Antibody design against YajD

The surface this antibody covers is a helix and the loop that follows it, on the putative HNH nuclease YajD from Bacillota. The binder is an Fv, made of a heavy and a light variable domain. Each chain is numbered sequentially from its first residue, without an antibody numbering scheme.

Target: MARHPEVYKNKQWEPARQFVIIRANGLCEECHAKGIIKPGKEVDHIIELTDANKHDWNIAYNPENLQYLCTDCHNHKSGRSTGLQDFLIPPISQEGS

Starting design: VH: QVQLVQSEAEVKKPGSSVKVSCKASGGSLSGDQISWVRQAPGQGLEWMGGIVALVDFTNYAQKFQGRVTITADKSTSTAYMELSSLRSEDTAVYYCARLDPRTLRSGGEPDDYWGQGTLVTVSS VL: DIQMTQSPSSLSASVGDRVTITCRASQSISKYLNWYQQKPGKAPKLLIYAASKLQSGVPSRFSGSGSGTDFTLTISSLQPEDFATYYCQQYFTLPFTFGQGTKVEIK

Co-folded model of the target and the binder:
Amino acid sequence: MARHPEVYKNKQWEPARQFVIIRANGLCEECHAKGIIKPGKEVDHIIELTDANKHDWNIAYNPENLQYLCTDCHNHKSGRSTGLQDFLIPPISQEGS
Amino acid sequence: QVQLVQSEAEVKKPGSSVKVSCKASGGSLSGDQISWVRQAPGQGLEWMGGIVALVDFTNYAQKFQGRVTITADKSTSTAYMELSSLRSEDTAVYYCARLDPRTLRSGGEPDDYWGQGTLVTVSS
Amino acid sequence: DIQMTQSPSSLSASVGDRVTITCRASQSISKYLNWYQQKPGKAPKLLIYAASKLQSGVPSRFSGSGSGTDFTLTISSLQPEDFATYYCQQYFTLPFTFGQGTKVEIK
């Protein structure tokens, strides 16, 4: 159970989650970038959800803002914001239905 | 380099089942994610479903829900597709493939590896 | 499921012609669209991914465009080896459905 439960109940969530698992080949993406082969467990927002941004579909459901992480990598990240302000986040379609 | 080798062609009677195998080689993760696509004679490509074996994630197209089962044996790097209650319209070439996209984050092009295809003929 | 509709179903063209094939999704798929080429008796071959990105080894006469629901594959100068059937496929939402195909015949 994550904060902002309405985000995960939206019909856009499951397709985005599935996309990310398939993109990752089931691997933790942070571990894989370091050459370590480890199964993922959770799909995580790179830019964390806030009350201000959770309704922005480019933040909540954009696969470029999502990653598949193992428990260890997820716990390590939970104490800090990511540096994604240095990345250009590509827009996604806004026509979800 | 990933290679996918499928089981031999089969002739089946209506109402029976078929189980097509797909053995992956060319790396430790070569069989981790396999998709199944079929093509009836003279017809188009039809997505059936797939599996991400490492996390036991399966998916099926709605048309095949209840008749198709996709599994994998990680120890042999082999995926399987079983289609039950066969009908003559199930006559097709069945492909396994590794087709999943990559993102710019991973730095590569998408996989485009296909098995040779397995002809399944359903006739009385 | 997302339906993918290709147009035309078939076409005939001469060597050197510009050929355009369209693909329409029943709902937005962003840019997550592949184009495949398939020759008789062979498995499909990926030409274009992410709507517009050319796979390695594919000639530059092939290009793709579009986003959202409307997509186009263009062959700028048709060659004899381009006789094939072309398929679009969306990979935004499972199941990853294909269009019905467009057969290109060379005169």
């Amino acid at each position: 159970m994550a904060r902002h439960p309405e985000v995960y109940k939206n019909k856009q969530w499951e397709p985005a989650r599935q996309f990310v698992i398939i993109r990752a080949n089931g691997l933790c993406e942070e571990c894989h970038a370091k050459g370590i082969i480890k199964p993922g467990k959770e799909v995580d927002h790179i830019i964390e959800l806030t009350d201000a941004n959770k309704h922005d579909w480019n933040i909540a459901y954009n696969p470029e803002n999502l990653q598949y992480l193992c428990t260890d990598c997820h716990n390590h990240k939970s104490g800090r914001s990511t540096g994604l302000q240095d990345f250009l986040i590509p827009p996604i379609s806004q026509e979800g239905s | 380099q990933v290679q996918l080798v499928q089981s031999e062609a089969e002739v089946k009677k209506p109402g029976s089942s078929v189980k097509v195998s797909c053995k992956a080689s060319g790396g430790s993760l070569s069989g981790d994610q396999i998709s199944w696509v079929r093509q009836a004679p003279g017809q188009g490509l039809e997505w059936m479903g797939g599996i991400v074996a490492l996390v036991d994630f399966t998916n099926y197209a709605q048309k095949f829900q209840g008749r198709v089962t996709i599994t994998a044996d990680k120890s042999t790097s082999t995926a399987y597709m079983e289609l039950s209650s066969l009908r003559s319209e199930d006559t097709a070439v069945y492909y396994c493939a590794r087709l999943d996209p990559r993102t710019l984050r991973s730095g590569g092009e998408p996989d485009d590896y296909w098995g040779q295809g397995t002809l399944v003929t359903v006739s009385s | 499921d997302i339906q993918m509709t290709q147009s035309p179903s078939s076409l005939s063209a001469s060597v050197g012609d510009r050929v355009t094939i369209t693909c329409r999704a029943s709902q937005s798929i962003s840019k997550y669209l592949n184009w495949y080429q398939q020759k008789p008796g062979k498995a499909p071959k990926l030409l274009i991914y992410a709507a517009s990105k050319l796979q390695s080894g594919v000639p530059s006469r092939f290009s793709g465009s579009g986003s959202g629901t409307d997509f186009t594959l263009t062959i700028s100068s048709l060659q004899p080896e381009d006789f094939a059937t072309y398929y679009c496929q969306q990979y935004f939402t499972l199941p990853f459905t294909f269009g019905q195909g467009t057969k290109v015949e060379i005169k």

In the starting model, the target's helix presents P15, Q18, F19, I22 and R23, and its loop presents N25, G26 and L27. The light chain lies against the helix, while the heavy chain reaches both helix and loop. Binder residues are marked heavy or light, and other residues belong to the target.

All the structures and effects on binding described here are computer predictions, and none comes from a laboratory experiment. Each step applies edits to the reference, the best design so far, and is ranked against it.

Step 1. What does heavy G31S/P101F/R102Q/G108A do, with one edit in CDR-H1 and three in CDR-H3? Result: The variant ranks higher and becomes the reference, so all four edits carry forward. Heavy P101 only grazes R23, whereas F101 rests against I22, plausibly because a broad nonpolar ring suits that branched hydrocarbon. Heavy S31 brushes N25 and L27, where glycine had no lasting contact. Heavy positions 102 and 108 hold no stable contact before or after. The binder also shifts: heavy D100 gains a hydrogen bond to N25, light Y32 gains one to E64, and heavy T103 meets F19. Heavy R105 gives up its salt bridge to E29 and its bond to the L66 backbone, and light T93 loosens from P15. No single edit can be given the credit.

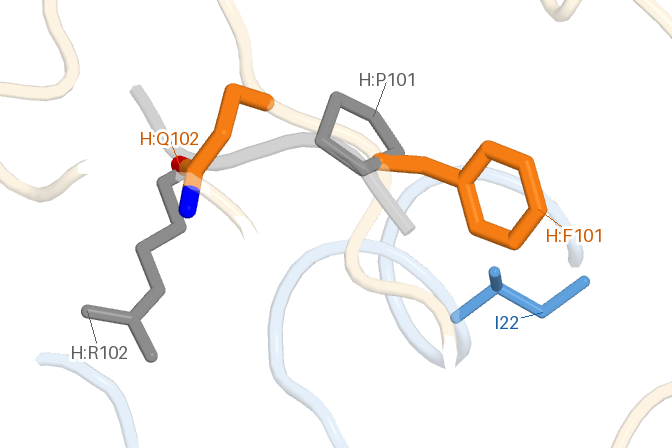
Heavy P101F/R102Q is shown near I22, with old side chains gray, new ones orange and target residues blue. Each close-up shows one of several predicted models, with close polar atoms joined by dashes; the text follows the consensus of the predictions, so the two can differ.

Step 2. How does heavy Q33F/R105M, in CDR-H1 and CDR-H3, compare? Result: It ranks far lower, and the model cannot place it reliably on the target. In the reference, heavy Q33 lies against I22 and hydrogen-bonds to both the I22 backbone and N25. Heavy R105 lies against L88 and bonds to its backbone. Neither new side chain can donate a hydrogen bond, which may matter, but there are no dependable new contacts to check this against.

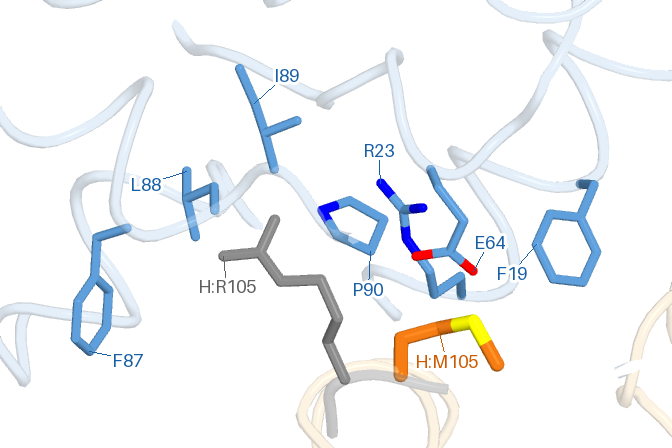
Heavy R105M is overlaid on the reference pose, near F19, R23, E64 and F87 to P90.

Step 3. What happens with heavy Q33I and, in CDR-L3, light F92W? Result: This pair also ranks far lower, with no trustworthy binding pose. Isoleucine offers hydrocarbon to I22 but lacks the amide that heavy Q33 uses for hydrogen bonding. Light F92 sits against W57, and the larger tryptophan may not fit there. Either edit could be responsible.

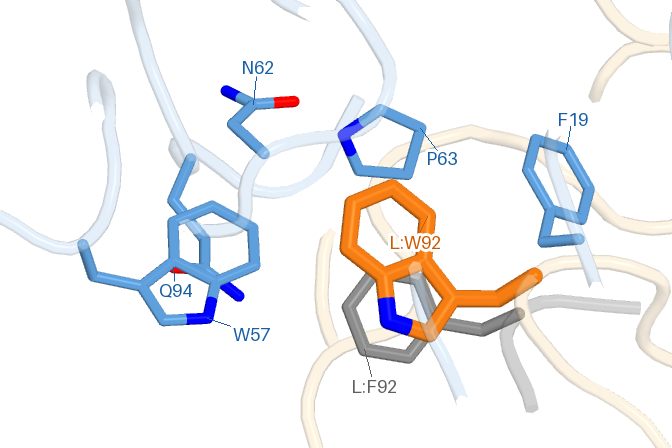
Light F92W is overlaid on the reference pose, near F19, W57, N62, P63 and Q94.

Step 4. Where does heavy V52Y/L104M with light Y32R/T93H rank? Result: It comes out far lower, and its position on the target is uncertain. Heavy V52, in CDR-H2, fits against I22 and N25, where tyrosine would need much more room. Light Y32, in CDR-L1, covers F19 and hydrogen-bonds to E64. Arginine could pair with that acid, but it has no aromatic ring for F19. Heavy L104 only skims E64 and S97, as light T93 does P15, so the first two substitutions are the likelier causes.

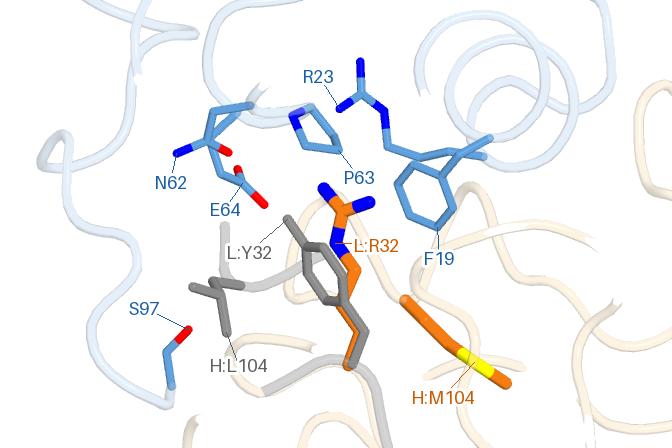
Light Y32R and heavy L104M are overlaid on the reference pose, near F19, R23, N62, P63, E64 and S97.

Step 5. What follows from heavy Q33H with light Y91L, in CDR-L3? Result: The design ranks far lower and finds no convincing pose. Histidine can still form hydrogen bonds near I22 and N25, though with a different reach from glutamine. Light Y91 rests on F19, and leucine replaces its flat ring with a shorter, branched group. This step cannot separate the two effects.

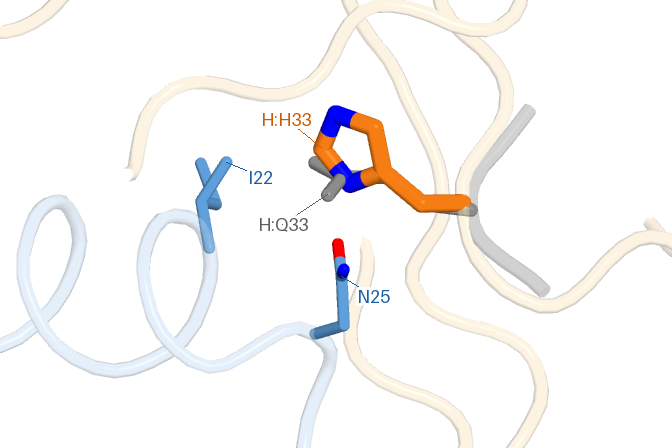
Heavy Q33H is shown with I22 and N25.

Step 6. How does heavy F101G/R105S with light Y32F/F92K fare? Result: Its rank is far lower, and no reliable complex emerges. Glycine removes the ring that heavy F101 sets against I22, and serine shortens heavy R105, which reaches L88. Light F32 keeps a ring for F19 but has no hydroxyl for E64. Light K92 brings a charge to the position facing W57. Several contacts are put at risk together, so their separate costs are unknown.

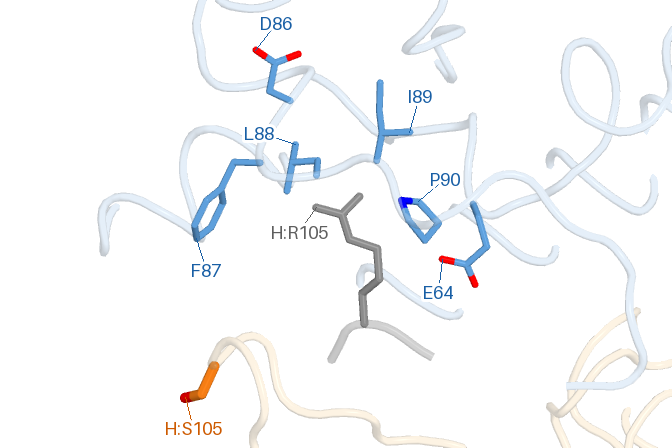
Heavy R105S is overlaid on the reference pose, near E64 and D86 to P90.

Step 7. What is the effect of heavy V52T/L99F/F101L with light Y32H? Result: The variant ranks far lower, again without a dependable pose. Threonine matches the shape of heavy V52 but puts a hydroxyl near I22 and N25. Heavy L101 offers I22 no ring, and light H32 has less reach than tyrosine for spanning F19 and E64. Heavy L99 has no lasting target contact, so any effect of enlarging it may be indirect, through the shape of CDR-H3.

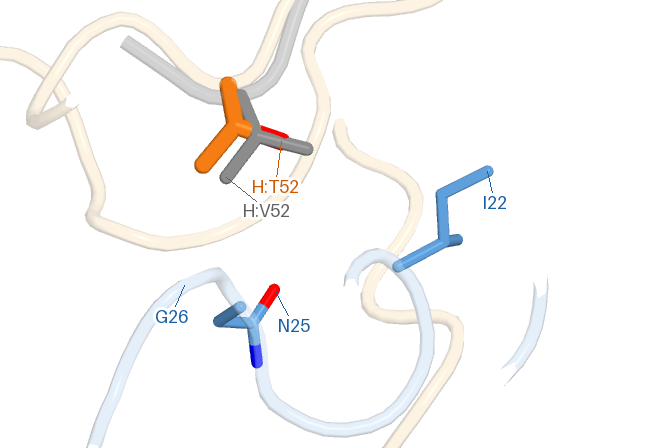
Heavy V52T is overlaid on the reference pose, near I22, N25 and G26.

Step 8. What do heavy S31K/Q33H/V55T and light F92Y do together? Result: They rank far lower, and the model leaves the binder's placement unresolved. Heavy K31 puts a long, charged side chain where serine brushes N25 and L27, and heavy H33 replaces the amide that bonds to I22 and N25. The other edits add hydroxyls at nonpolar contacts: heavy V55 against G26 and light F92 against W57. Burying polar groups without partners can be costly, but the cause here is not isolated.

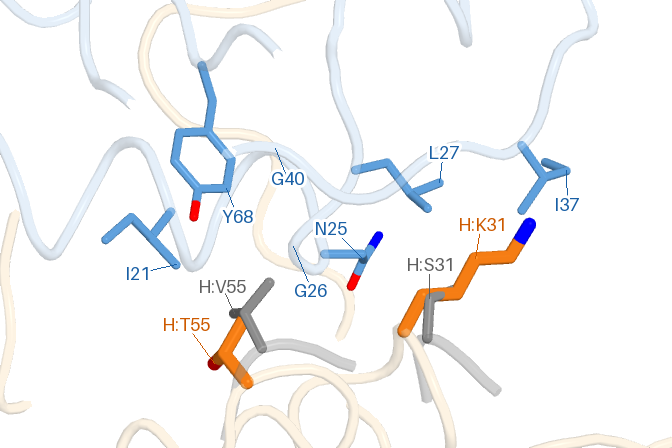
Heavy V55T/S31K is overlaid on the reference pose, near I21, N25, G26, L27, I37, G40 and Y68.

Step 9. How does heavy D100T/F101M with light K31Y/L94Q compare? Result: It ranks far lower. The binder settles in a shifted pose, where heavy T100 loses the aspartate's hydrogen bond to N25 and heavy Q33 loses its own bond to N25. Heavy M101 spreads over F19, I22 and R23, where phenylalanine touches I22. Light Y31 trades the lysine's contact with S97 for a hydrogen bond to E64, while light Y32 loses its bond to that acid. Light Q94 keeps the leucine's contact with I22 but leaves Q18. The wider reach of methionine seems not to make up for these losses.

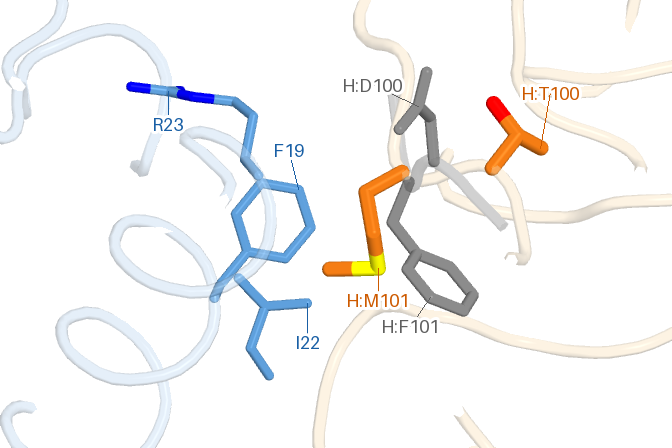
Heavy F101M/D100T is shown with F19, I22 and R23, with the old binder overlaid on the new pose.

Step 10. What happens when heavy F101M comes with just light T93S? Result: The rank is far lower here too. Heavy M101 touches R23 as well as I22, and light S93 grazes F19 where threonine grazed P15. As the pose moves, heavy R105 meets R23, but heavy D100 loses its bond to N25 and heavy T103 leaves F19 and R23. Since the light-chain contact is marginal, one reading is that the rigid ring of heavy F101 positions CDR-H3 better than flexible methionine does.

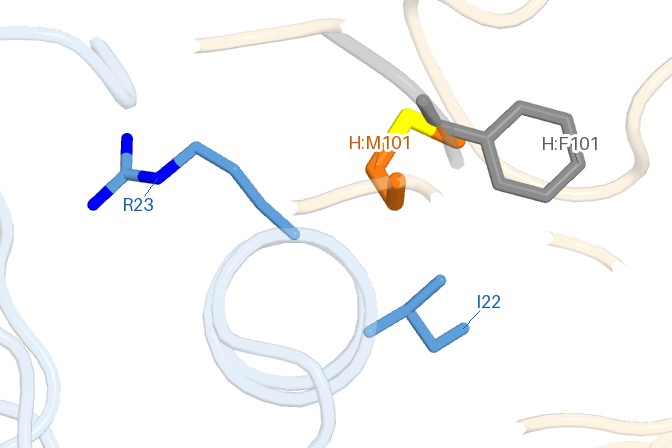
Heavy F101M is shown with I22 and R23.

Step 11. What does the adjacent CDR-H1 pair heavy D32H/Q33H do? Result: It ranks higher, and both edits carry forward in the new reference. Heavy D32 has no stable target contact, while H32 lightly touches N25. Heavy H33 stays against I22 and bonds to N25 through its own backbone, without the glutamine's bond to the I22 backbone. The pose shifts, and heavy V52 leaves I22. These contacts do not clearly explain the gain. Q33H also appears in steps 5 and 8, so its effect may depend on H32, or the accompanying edits may account for those drops.

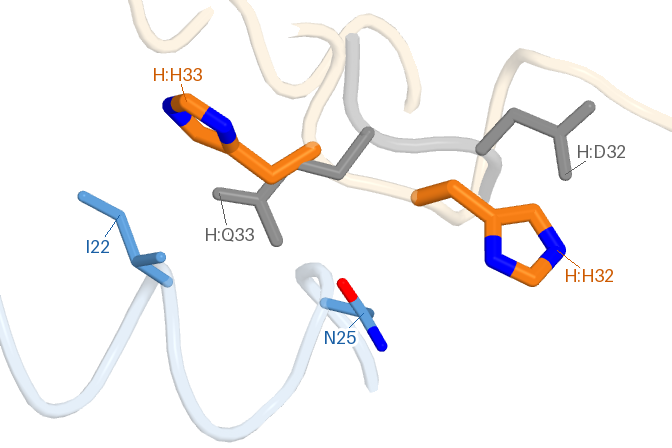
Heavy Q33H/D32H is shown with I22 and N25.

Step 12. Where does heavy H33I/F57L/L104A with light L94F rank? Result: It falls far lower, with no credible pose. Heavy F57, in CDR-H2, spans Q18, I21 and I22, and leucine would probably cover less of that surface. Light L94 meets Q18 and I22, where phenylalanine may be too bulky. Heavy I33 changes another neighbor of I22, while heavy L104 has no lasting contact to lose. Reshaping so much around I22 may spoil the fit.

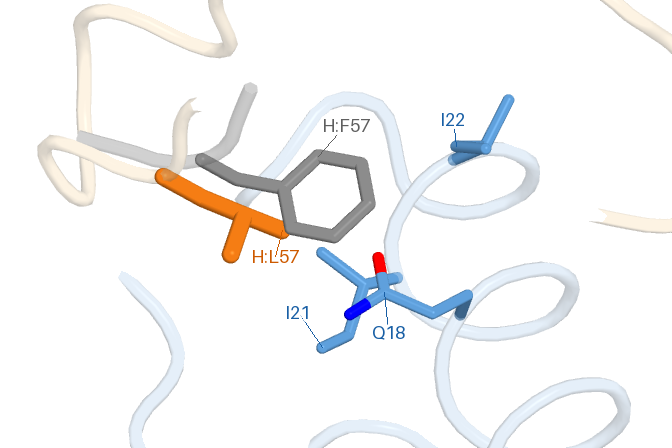
Heavy F57L is shown with Q18, I21 and I22.

Step 13. How does heavy V55I, in CDR-H2, fare with light Y91L? Result: The pair ranks far lower. Heavy I55 keeps the valine's contact with G26 and extends to Y68, while light L91 only grazes F19, which tyrosine covers. In the shifted pose, light F96 meets F19 and heavy F101 meets R23. The weakened contact at light 91 is a plausible cause, though the extra bulk at heavy 55 may also displace the binder.

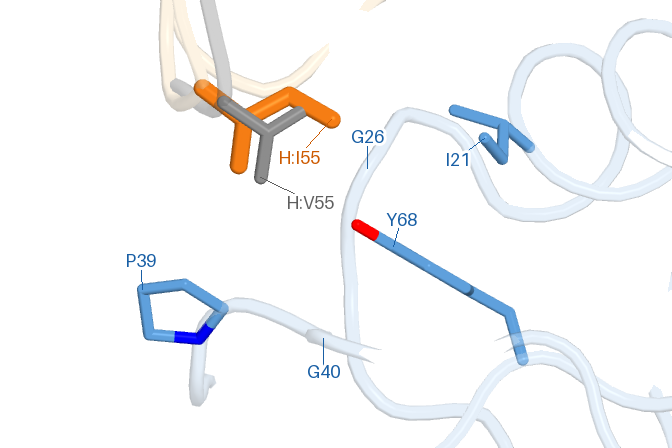
Heavy V55I is shown with I21, G26, P39, G40 and Y68.

Step 14. What comes of heavy V55T/D100A/F101L with light T93Q? Result: This design ranks lower. Heavy T55 loses the valine's contact with G26, and heavy A100 cannot make the aspartate's bond to N25. Heavy L101 reaches F19 and R23 besides I22, and light Q93 sits more fully on P15 than threonine. The pose changes, adding contacts that include a hydrogen bond from heavy N59 to Q18, but heavy S31 leaves L27 and light F96 leaves I22. Gains along the helix appear not to offset a looser hold on the target's loop.

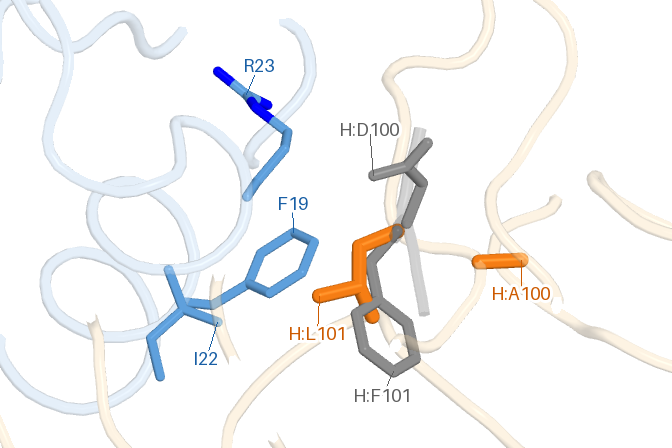
Heavy F101L/D100A is shown with F19, I22 and R23, with the old binder overlaid on the new pose.

Step 15. What does heavy T103P, in CDR-H3, do alongside light Y91L? Result: The variant ranks lower. Neither threonine nor proline at heavy 103 holds a stable contact, but proline restricts the backbone and may reshape CDR-H3. Heavy D100 loses its bond to N25, and heavy R105 bonds to the L66 backbone while approaching the like-charged R23. Light L91 again slips to a marginal contact with F19 as light F96 moves onto it. Every variant with light Y91L ranks below its reference, which suggests that F19 prefers the ring, although the edit is never tested alone.

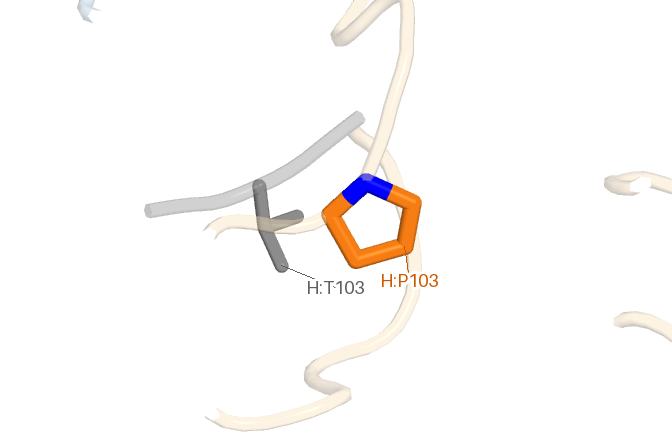
Heavy T103P is shown with no target residue close enough to be drawn.

The best design overall comes from step 11. It carries heavy G31S/D32H/Q33H/P101F/R102Q/G108A with an unchanged light chain and ranks far higher than the start. Its predicted interface is moderately confident.

Final design: VH: QVQLVQSEAEVKKPGSSVKVSCKASGGSLSSHHISWVRQAPGQGLEWMGGIVALVDFTNYAQKFQGRVTITADKSTSTAYMELSSLRSEDTAVYYCARLDFQTLRSGAEPDDYWGQGTLVTVSS VL: DIQMTQSPSSLSASVGDRVTITCRASQSISKYLNWYQQKPGKAPKLLIYAASKLQSGVPSRFSGSGSGTDFTLTISSLQPEDFATYYCQQYFTLPFTFGQGTKVEIK

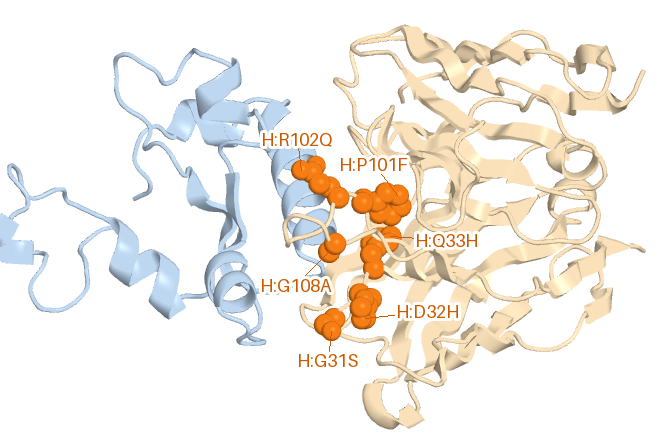
The final complex is shown with the target pale blue, the binder pale orange and side chains that differ from the start as orange spheres.

What does this target want from a binder? On the helix, the predictions favor a closely fitted, largely aromatic cover. Heavy H33, F57 and F101 and light L94 and F96 surround I22, with heavy F57 extending to Q18 and I21. The tyrosines at light 32 and 91 cover F19, and light Y32 also hydrogen-bonds to E64.

On the loop, the predictions favor hydrogen bonds to N25 from heavy D100 and the backbone of heavy H33, with H32 alongside. Compact side chains complete the fit: heavy V52 at N25, V55 at G26, L54 at G26, L27 and P39, and S31 at L27.

The predictions argue against replacing the rings at heavy 101, light 32 or light 91, changing heavy V55, putting a purely nonpolar side chain at heavy 33, or losing the bond between heavy D100 and N25. Touching more target residues does not by itself raise the rank. Because every step combines edits, these preferences remain inferences from recurring patterns.